Reshaping an antibody interface on a Rieske domain

The target is a Rieske domain-containing protein from Gammaproteobacteria. Its site consists mostly of loops, bordered by short stretches of strand, and mixes hydrophobic and polar side chains.

Target sequence: MNEWINVIAVSALPEGERHLTMAKGHPILIFNLEGNFYAIEDCCTHQGLPLSDGELQGNEITCPFHGAKFNIITGEVTEPPAFENLITFETRVIEGMLQILI

Starting antibody Fv: VH: QVQLVESGGGVVQPGRSLRLSCASSGFTFSSHDMHWVRQPPGKGLEWVAFIIDNGSKKYYSDSVKGRFTISRDNSKNTVYLQMNSLRAEDTALYYCARKMEGGRYGIDMDYWGQGTLVTVSS VL: EIVLTQSPSSLSASVQDRVTITCRASQVVYYPLAWFQQKPGKAPKLLIYATDKLQSGVPSRFRGSGSGTDFTLTISSLQPEDFATYYCQQLDSDSWTFGGGTKVDIK

Structure prediction before any mutation:
Amino acid sequence: MNEWINVIAVSALPEGERHLTMAKGHPILIFNLEGNFYAIEDCCTHQGLPLSDGELQGNEITCPFHGAKFNIITGEVTEPPAFENLITFETRVIEGMLQILI
Amino acid sequence: QVQLVESGGGVVQPGRSLRLSCASSGFTFSSHDMHWVRQPPGKGLEWVAFIIDNGSKKYYSDSVKGRFTISRDNSKNTVYLQMNSLRAEDTALYYCARKMEGGRYGIDMDYWGQGTLVTVSS
Amino acid sequence: EIVLTQSPSSLSASVQDRVTITCRASQVVYYPLAWFQQKPGKAPKLLIYATDKLQSGVPSRFRGSGSGTDFTLTISSLQPEDFATYYCQQLDSDSWTFGGGTKVDIK
């Protein structure tokens, strides 16, 4: 059963920053992009390596290892060598606290 | 059959250099990331270095950073470890290992060589 | 740097005993943990990947579990071929680390 869980105060995740957390066994990377919060599983679908140090240009993150690219809003793979989409998680803000649905 | 064969080990004095090679066969070498892992005699395993399939990204443990360089030549199916400024604590059996192929969570080493011994003593 | 502390560092057990080995991390481990088996004079062999998944050819008596900072390897009925040293391993961003090892000897 999915539930909303607390992650971090929004004041602790400024615009342009990212936050790594763990929930229900998933490493989750959360971005503040222009005041909106987007959450992806921190696992490149190409070879399973972390996305956490990847460069973000617009809404596209580049896997720092092999260069696969993903849309952080939709999870869609946008450049090889990955061919599967990322898992994404819904986000919301309640009383200054960022939550994810998982 | 996957096979990894390390070579180039030997006895050297502190401050000297040594180059290890790991020749591979039985798989598409250019598709796999590679590791070096070492084991001092009678002691545990210590990760040393990692190189991605095309050689453009390289990562090192803090204990060897600045002294060791991992490289690869995909035309020869070989990964290398250049070890400079060697110290007594670098004495170990050096293994090469292949990163596990593919998919979500496949981040570990599935095939290992037999190792090549490096002894650093004065 | 994440330190993996294995306990016990060694143990003696009889064939058919249940054996439990623990691996404790100094910080939360975000990425899947692996277990390796090493027999004397041999290279390590991958047993468990992704914390709880058996590598091909590994008997079902081996089981991995855990999350966060606490992980275990369990051998449900120890066999003569299981006397070896066992290592846990994790990835922290771009750095792999091994635990100190647990030696399992015949009693």
């Amino acid at each position: 059963m999915n539930e909303w869980i607390n992650v971090i105060a929004v004041s602790a995740l400024p615009e342009g920053e990212r936050h790594l957390t763990m929930a229900k066994g998933h490493p989750i990377l959360i971005f503040n992009l222009e005041g909106n919060f987007y959450a992806i599983e921190d696992c490149c679908t190409h070879q399973g390596l972390p996305l956490s140090d990847g460069e973000l240009q617009g809404n596209e993150i580049t896997c720092p290892f092999h260069g696969a690219k993903f849309n952080i809003i939709t999870g869609e793979v946008t450049e090889p060598p990955a061919f599967e989409n990322l898992i994404t998680f819904e986000t919301r803000v309640i009383e200054g606290m960022l939550q994810i649905l998982i | 059959q996957v096979q990894l064969v390390e070579s180039g080990g030997g006895v050297v004095q502190p401050g000297r250099s040594l180059r290890l090679s790991c020749a591979s066969s039985g798989f598409t070498f250019s598709s796999h990331d590679m590791h070096w892992v070492r084991q001092p005699p009678g002691k545990g395993l210590e990760w040393v270095a990692f190189i991605i399939d095309n050689g453009s990204k390289k990562y090192y443990s803090d204990s060897v950073k600045g002294r060791f360089t991992i490289s690869r030549d995909n035309s020869k199916n070989t990964v290398y470890l250049q070890m400079n400024s060697l110290r007594a604590e670098d004495t170990a059996l050096y293994y090469c290992a292949r990163k596990m192929e593919g998919g979500r969570y496949g981040i570990d080493m599935d095939y290992w060589g037999q190792g090549t011994l490096v002894t650093v003593s004065s | 740097e994440i330190v993996l502390t294995q306990s016990p560092s060694s143990l003696s057990a009889s064939v058919q005993d249940r054996v439990t080995i623990t691996c404790r991390a100094s910080q939360v481990v975000y990425y899947p943990l692996a277990w390796f088996q090493q027999k004397p004079g041999k290279a390590p062999k991958l047993l468990i990947y992704a914390t709880d998944k058996l590598q091909s050819g590994v008997p079902s008596r081996f089981r991995g579990s855990g999350s966060g900072t606490d992980f275990t390897l369990t051998i449900s009925s120890l066999q003569p071929e299981d006397f070896a040293t066992y290592y846990c391993q994790q990835l922290d961003s771009d750095s792999w680390t091994f635990g100190g090892g647990t030696k399992v000897d015949i009693k």

All structures and binding effects here are computed, not measured. Binder residues carry HC or LC, for heavy or light chain, and unprefixed residues belong to the target. Numbering is sequential along each chain. Each mutant is built on and compared with the template, the best design so far.

Tell me if HC K57I + HC Y105V + LC Y30K compromises predicted binding. HC K57 hydrogen-bonds to the P64 backbone, HC Y105 has no steady contact, and LC Y30 rests on L20, T21 and M22. Yes, severely. The mutant cannot be placed reliably on the target. Losing a hydrogen bond or putting charge on a largely nonpolar patch could each be responsible.

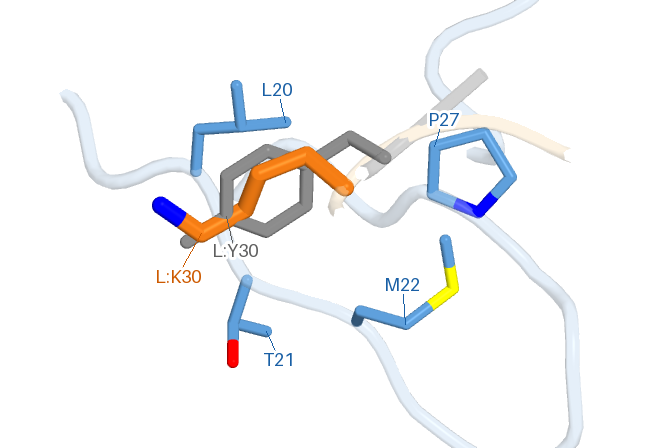
LC Y30K beside L20, T21, M22 and P27, with the old side chain gray, the new one orange and the target blue. These views use one predicted model apiece and draw its polar contacts as dashes; only those that persist from model to model count as bonds in the text.

Is HC D53I + HC E101D + LC W96T likely to strengthen binding? HC D53 grazes H66, HC E101 grazes Q47, and LC W96 packs against L49. No, it probably weakens it greatly. HC I53 packs on H66 and HC D101 hydrogen-bonds to Q47, but LC T96 makes no steady contact and LC D94 leaves F65. Removing the bulky tryptophan may outweigh the gains.

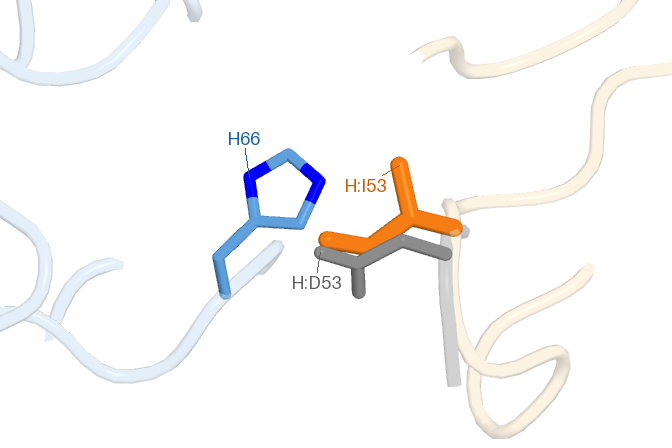
HC D53I beside H66.

Which direction does predicted binding move with HC K57F, which replaces the lysine bonded to the P64 backbone? Sharply downward. The new ring packs against F65 but cannot donate a hydrogen bond, suggesting that extra packing here is a poor substitute for the polar link.

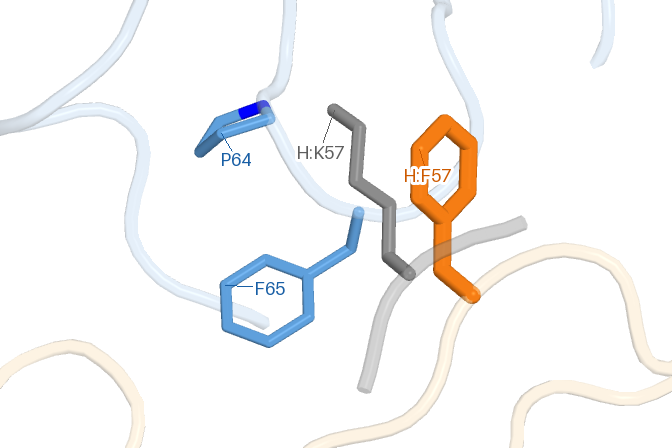
HC K57F beside P64 and F65.

Is the LC Y31N mutant a stronger binder in the model? The tyrosine lies against P27, D42 and P50 and hydrogen-bonds to D42 and S52. No, it is predicted to be weaker. Asparagine keeps only the P50 contact, probably being too short to span this surface.

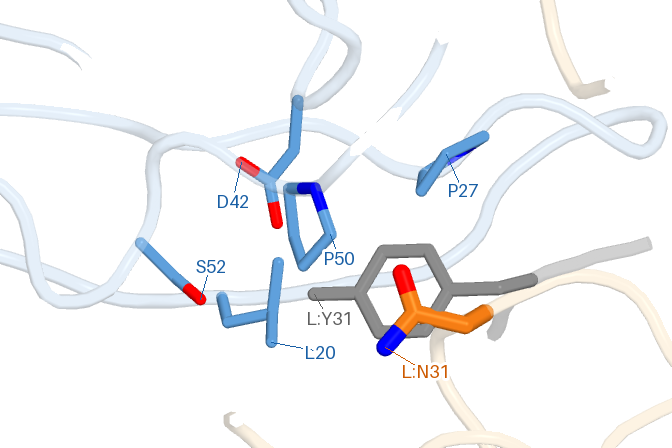
LC Y31N among L20, P27, D42, P50 and S52.

Tell me if HC I107N compromises predicted binding, given that the isoleucine packs against G48 and L49. It doesn't; it strengthens it, and this mutant becomes the template. The asparagine has no steady contact, but HC Y105 now packs on P27 and forms a backbone hydrogen bond with G48, while LC Y31 reaches L20. Some contacts lapse, including that of LC W96 with L49. The benefit seems indirect, perhaps from the HC CDR3 loop settling differently.

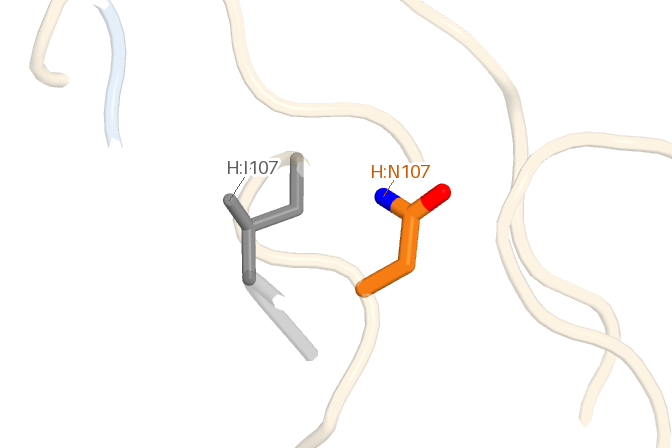
HC I107N, with the earlier binder superimposed on the mutant's pose.

Is HC K99L likely to strengthen binding? The lysine hydrogen-bonds to the Q47 backbone and packs against Q47 and L49. No, it probably weakens it greatly. Leucine only brushes those residues, HC G102 loses its bond to Q47, and HC Y105 leaves P27 and E41, although HC R104 and HC N107 gain contacts. In this template, the lysine appears to steady the loop.

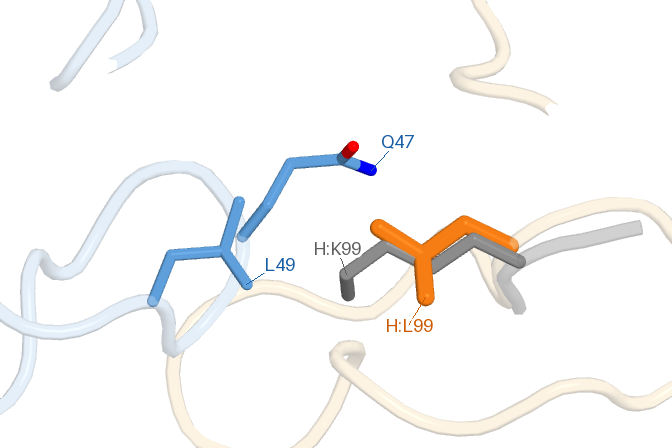
HC K99L beside Q47 and L49.

Which direction does predicted binding move with HC F50L + HC E101L + HC G103H + HC R104Y? HC F50 packs on L49 and F65, HC E101 skims Q47, HC G103 bonds backbone to backbone with G48, and HC R104 forms a salt bridge with E41. Steeply downward. HC L50 keeps only F65, HC L101 still skims Q47, HC H103 trades the backbone bond for packing on T45, and HC Y104 has no steady partner. The lost polar links are plausible causes, though neither is tested alone.

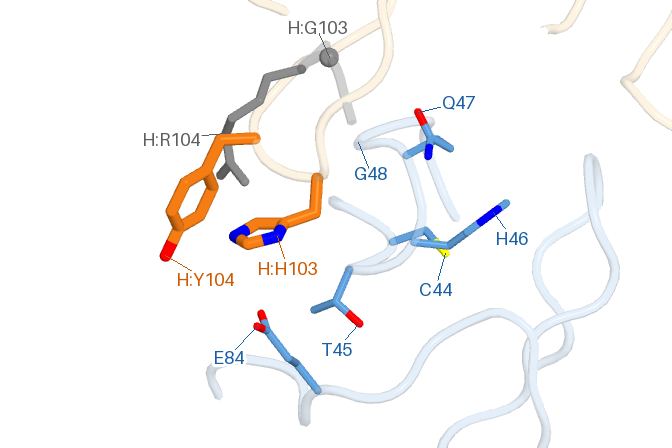
HC G103H + HC R104Y near T45, H46, Q47, G48 and E84, with the earlier binder superimposed on the mutant's pose.

Is the HC I52K + HC G102I + HC G106P + LC Y30V mutant a stronger binder in the model? HC I52 packs on F65 and H66, the HC G102 backbone bonds to Q47, HC G106 skims G48 and L49, and LC Y30 covers L20 and T21. No, it is predicted to be far weaker. No dependable pose emerges, so contacts cannot explain the result. Replacing flexible glycines with isoleucine and proline may distort the loop.

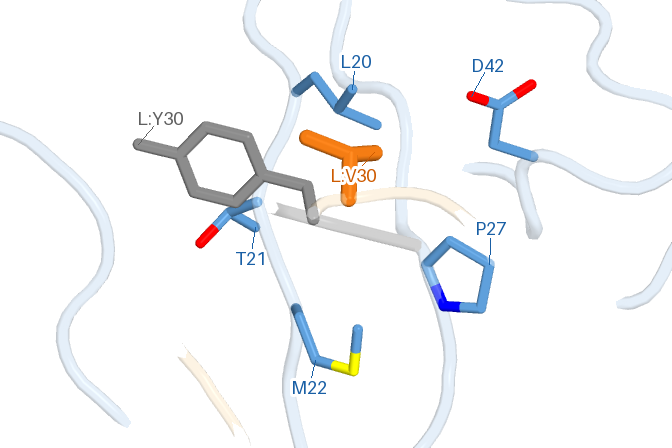
LC Y30V near L20, T21 and M22, with the mutant superimposed on the template's pose.

Tell me if LC Y30P + LC Y31F + LC P32Y compromises predicted binding. LC Y30 touches L20 and T21, LC Y31 spans L20, P27, D42 and P50 with hydrogen bonds to D42 and S52, and LC P32 meets M22 and P27. No, predicted binding improves, and all three substitutions enter the template. LC P30 keeps L20, LC F31 packs on P27, C43, L49 and P50, and LC Y32 packs on P27 and C43 while hydrogen-bonding to E41. Credit cannot be divided, but the ring at LC 31 appears to matter more than its hydroxyl.

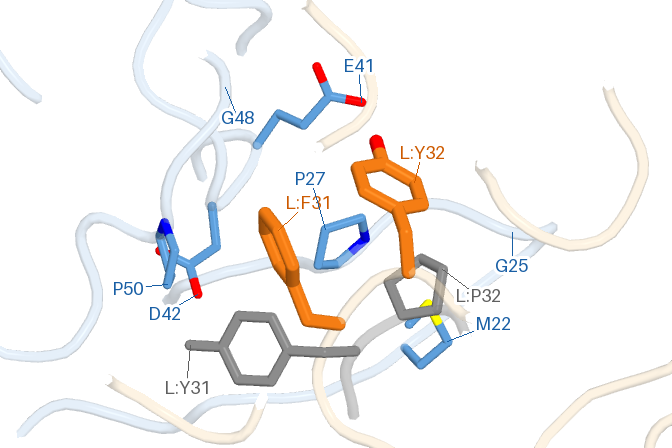
LC Y31F + LC P32Y near M22, P27, E41, D42 and P50.

Is HC K99L + HC G106A + LC P30F + LC S93R likely to strengthen binding? HC K99 bonds to the Q47 backbone and touches L49, HC G106 grazes C43 and G48, LC P30 touches L20, and LC S93 hydrogen-bonds to D53. Yes, likely, and the template takes all four. HC L99 packs on Q47, HC A106 skims Q47 and G48, LC F30 covers L20 and T21, and LC R93 lies against the oppositely charged D53. HC G103 gains a backbone bond with H46, and HC Y105 bonds to E41. HC K99L was costly alone in an earlier template, so either its surroundings now suit it or the other substitutions compensate.

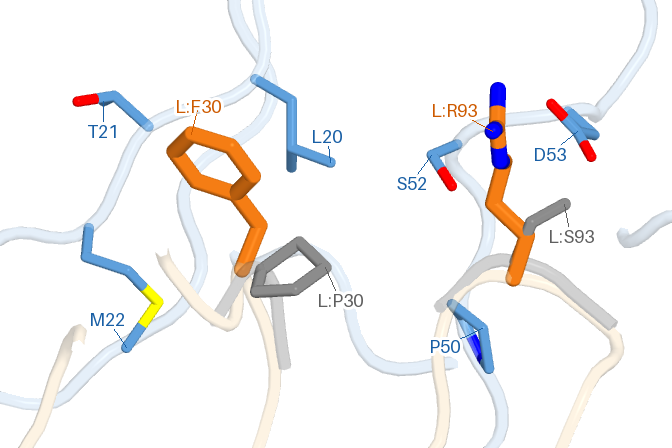
LC P30F + LC S93R near L20, T21, S52 and D53.

Which direction does predicted binding move with HC D53T + HC G103N + LC L91F + LC R93M? HC D53 grazes H66, HC G103 bonds to the H46 backbone, LC L91 packs on P50, and LC R93 on D53. Far downward. HC T53 still grazes H66, LC F91 adds L49 and LC M93 shifts to P50, but HC N103 loses the backbone bond and HC K57 releases P64. Added hydrophobic contact apparently fails to repay the polar losses.

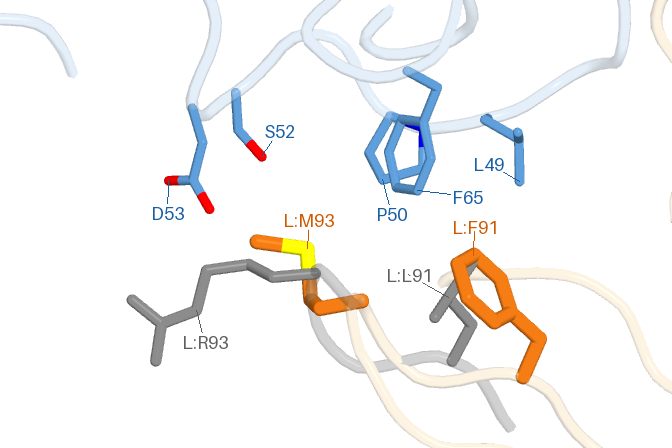
LC R93M + LC L91F near L49, P50, D53 and F65.

Is the HC F50S + HC L99R + LC F31N + LC L91M mutant a stronger binder in the model? HC F50 packs on F65, HC L99 on Q47, LC F31 on P27, L49 and P50, and LC L91 on P50. No, it is predicted to be much weaker. HC R99 hydrogen-bonds to Q47 and LC M91 adds L49 and F65, but HC S50 and LC N31 make little or no contact. Losing both rings is the likely cost, consistent with LC Y31N.

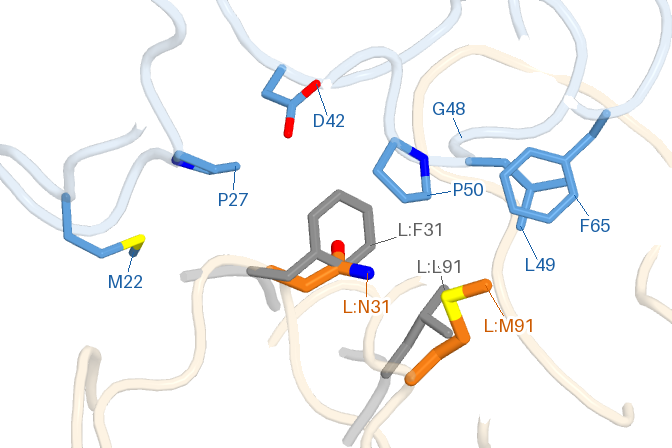
LC F31N + LC L91M near P27, L49, P50 and F65.

Tell me if LC F30L compromises predicted binding, where the phenylalanine rests on L20 and T21. No, predicted binding is about the same, and the template is unchanged. Leucine covers the same residues, suggesting that this patch needs no ring. Elsewhere, HC R104 leaves I87 and LC Y32 loses a bond to H26, at no evident cost.

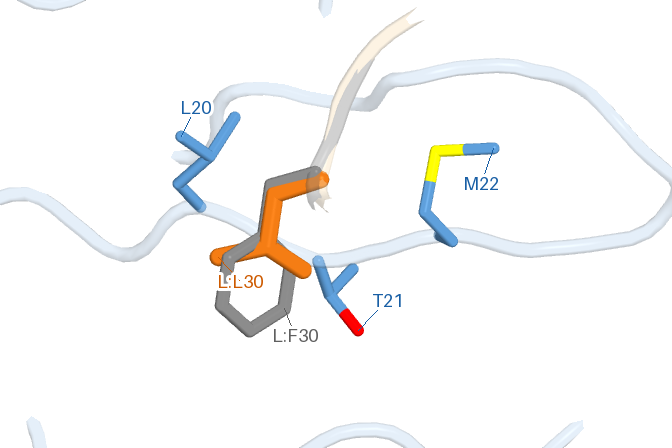
LC F30L beside L20, T21 and M22.

Is HC K57N + HC G103S + LC F31L + LC L91I likely to strengthen binding? HC K57 bonds to P64 and touches F65, HC G103 bonds to H46, LC F31 covers P27, L49 and P50, and LC L91 meets P50. No, it probably weakens it greatly. The pose is too uncertain to interpret, although earlier mutants lacking HC K57, HC G103 or the LC 31 ring also fare poorly.

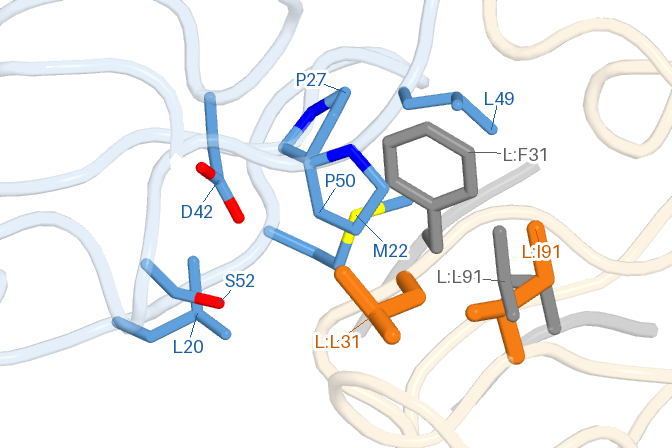
LC F31L + LC L91I near P27, L49 and P50.

Which direction does predicted binding move with HC L99F + HC G103Q + LC F30I + LC F31Y? HC L99 packs on Q47, HC G103 bonds to H46, LC F30 covers L20 and T21, and LC F31 covers P27, L49 and P50. Sharply downward. HC F99 moves to L49, LC I30 touches L20, M22 and P27, and LC Y31 restores the bonds to D42 and S52. HC Q103, however, loses the backbone bond, again suggesting that a side chain here disturbs the loop's fit.

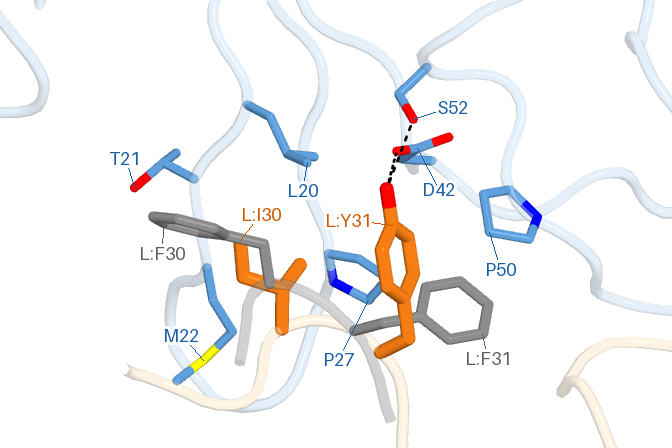
LC F31Y + LC F30I near L20, M22, P27, D42 and S52.

The best design is therefore the last template, carrying HC K99L + HC G106A + HC I107N + LC Y30F + LC Y31F + LC P32Y + LC S93R. Its modelled interface is confident, and it is predicted to bind far better than the start.

Final sequence: VH: QVQLVESGGGVVQPGRSLRLSCASSGFTFSSHDMHWVRQPPGKGLEWVAFIIDNGSKKYYSDSVKGRFTISRDNSKNTVYLQMNSLRAEDTALYYCARLMEGGRYANDMDYWGQGTLVTVSS VL: EIVLTQSPSSLSASVQDRVTITCRASQVVFFYLAWFQQKPGKAPKLLIYATDKLQSGVPSRFRGSGSGTDFTLTISSLQPEDFATYYCQQLDRDSWTFGGGTKVDIK

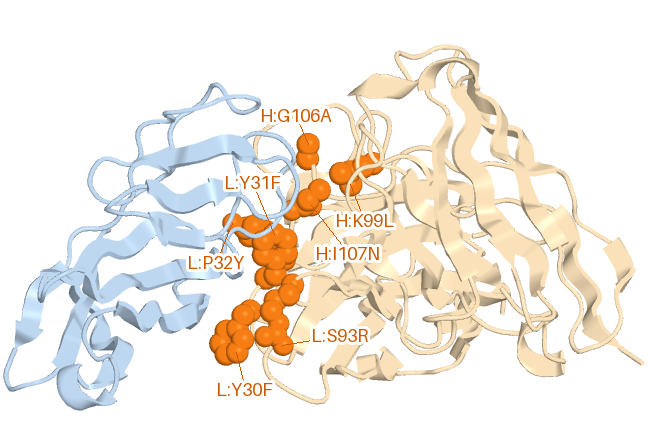
The final complex, with the target pale blue, the binder pale orange and side chains differing from the start as orange spheres.

On the light chain, the predictions favor an aromatic ring at LC 31 over P27, L49 and P50, and phenylalanine or leucine at LC 30 against L20 and T21. The best design also places tyrosine at LC 32 toward E41, leucine at LC 91 on P50 and arginine at LC 93 beside D53, though none is tested alone.

On the heavy chain, they favor keeping lysine at HC 57 for the P64 backbone, with HC F50, HC I52, HC Y59 and HC D33 surrounding F65 and H66. The CDR3 loop does best with glycine at HC 103 against H46, arginine at HC 104 pairing with E41 and E84, tyrosine at HC 105 bonding to E41, and asparagine at HC 107, which ends up bonded to the G48 backbone. The choice at HC 99 seems to depend on the rest of the design.

The predictions argue against shrinking the LC 31 ring and against trading polar anchors for hydrophobic bulk. Replacing HC G103 also looks risky, since every such mutant is predicted to be far weaker, albeit always alongside other substitutions.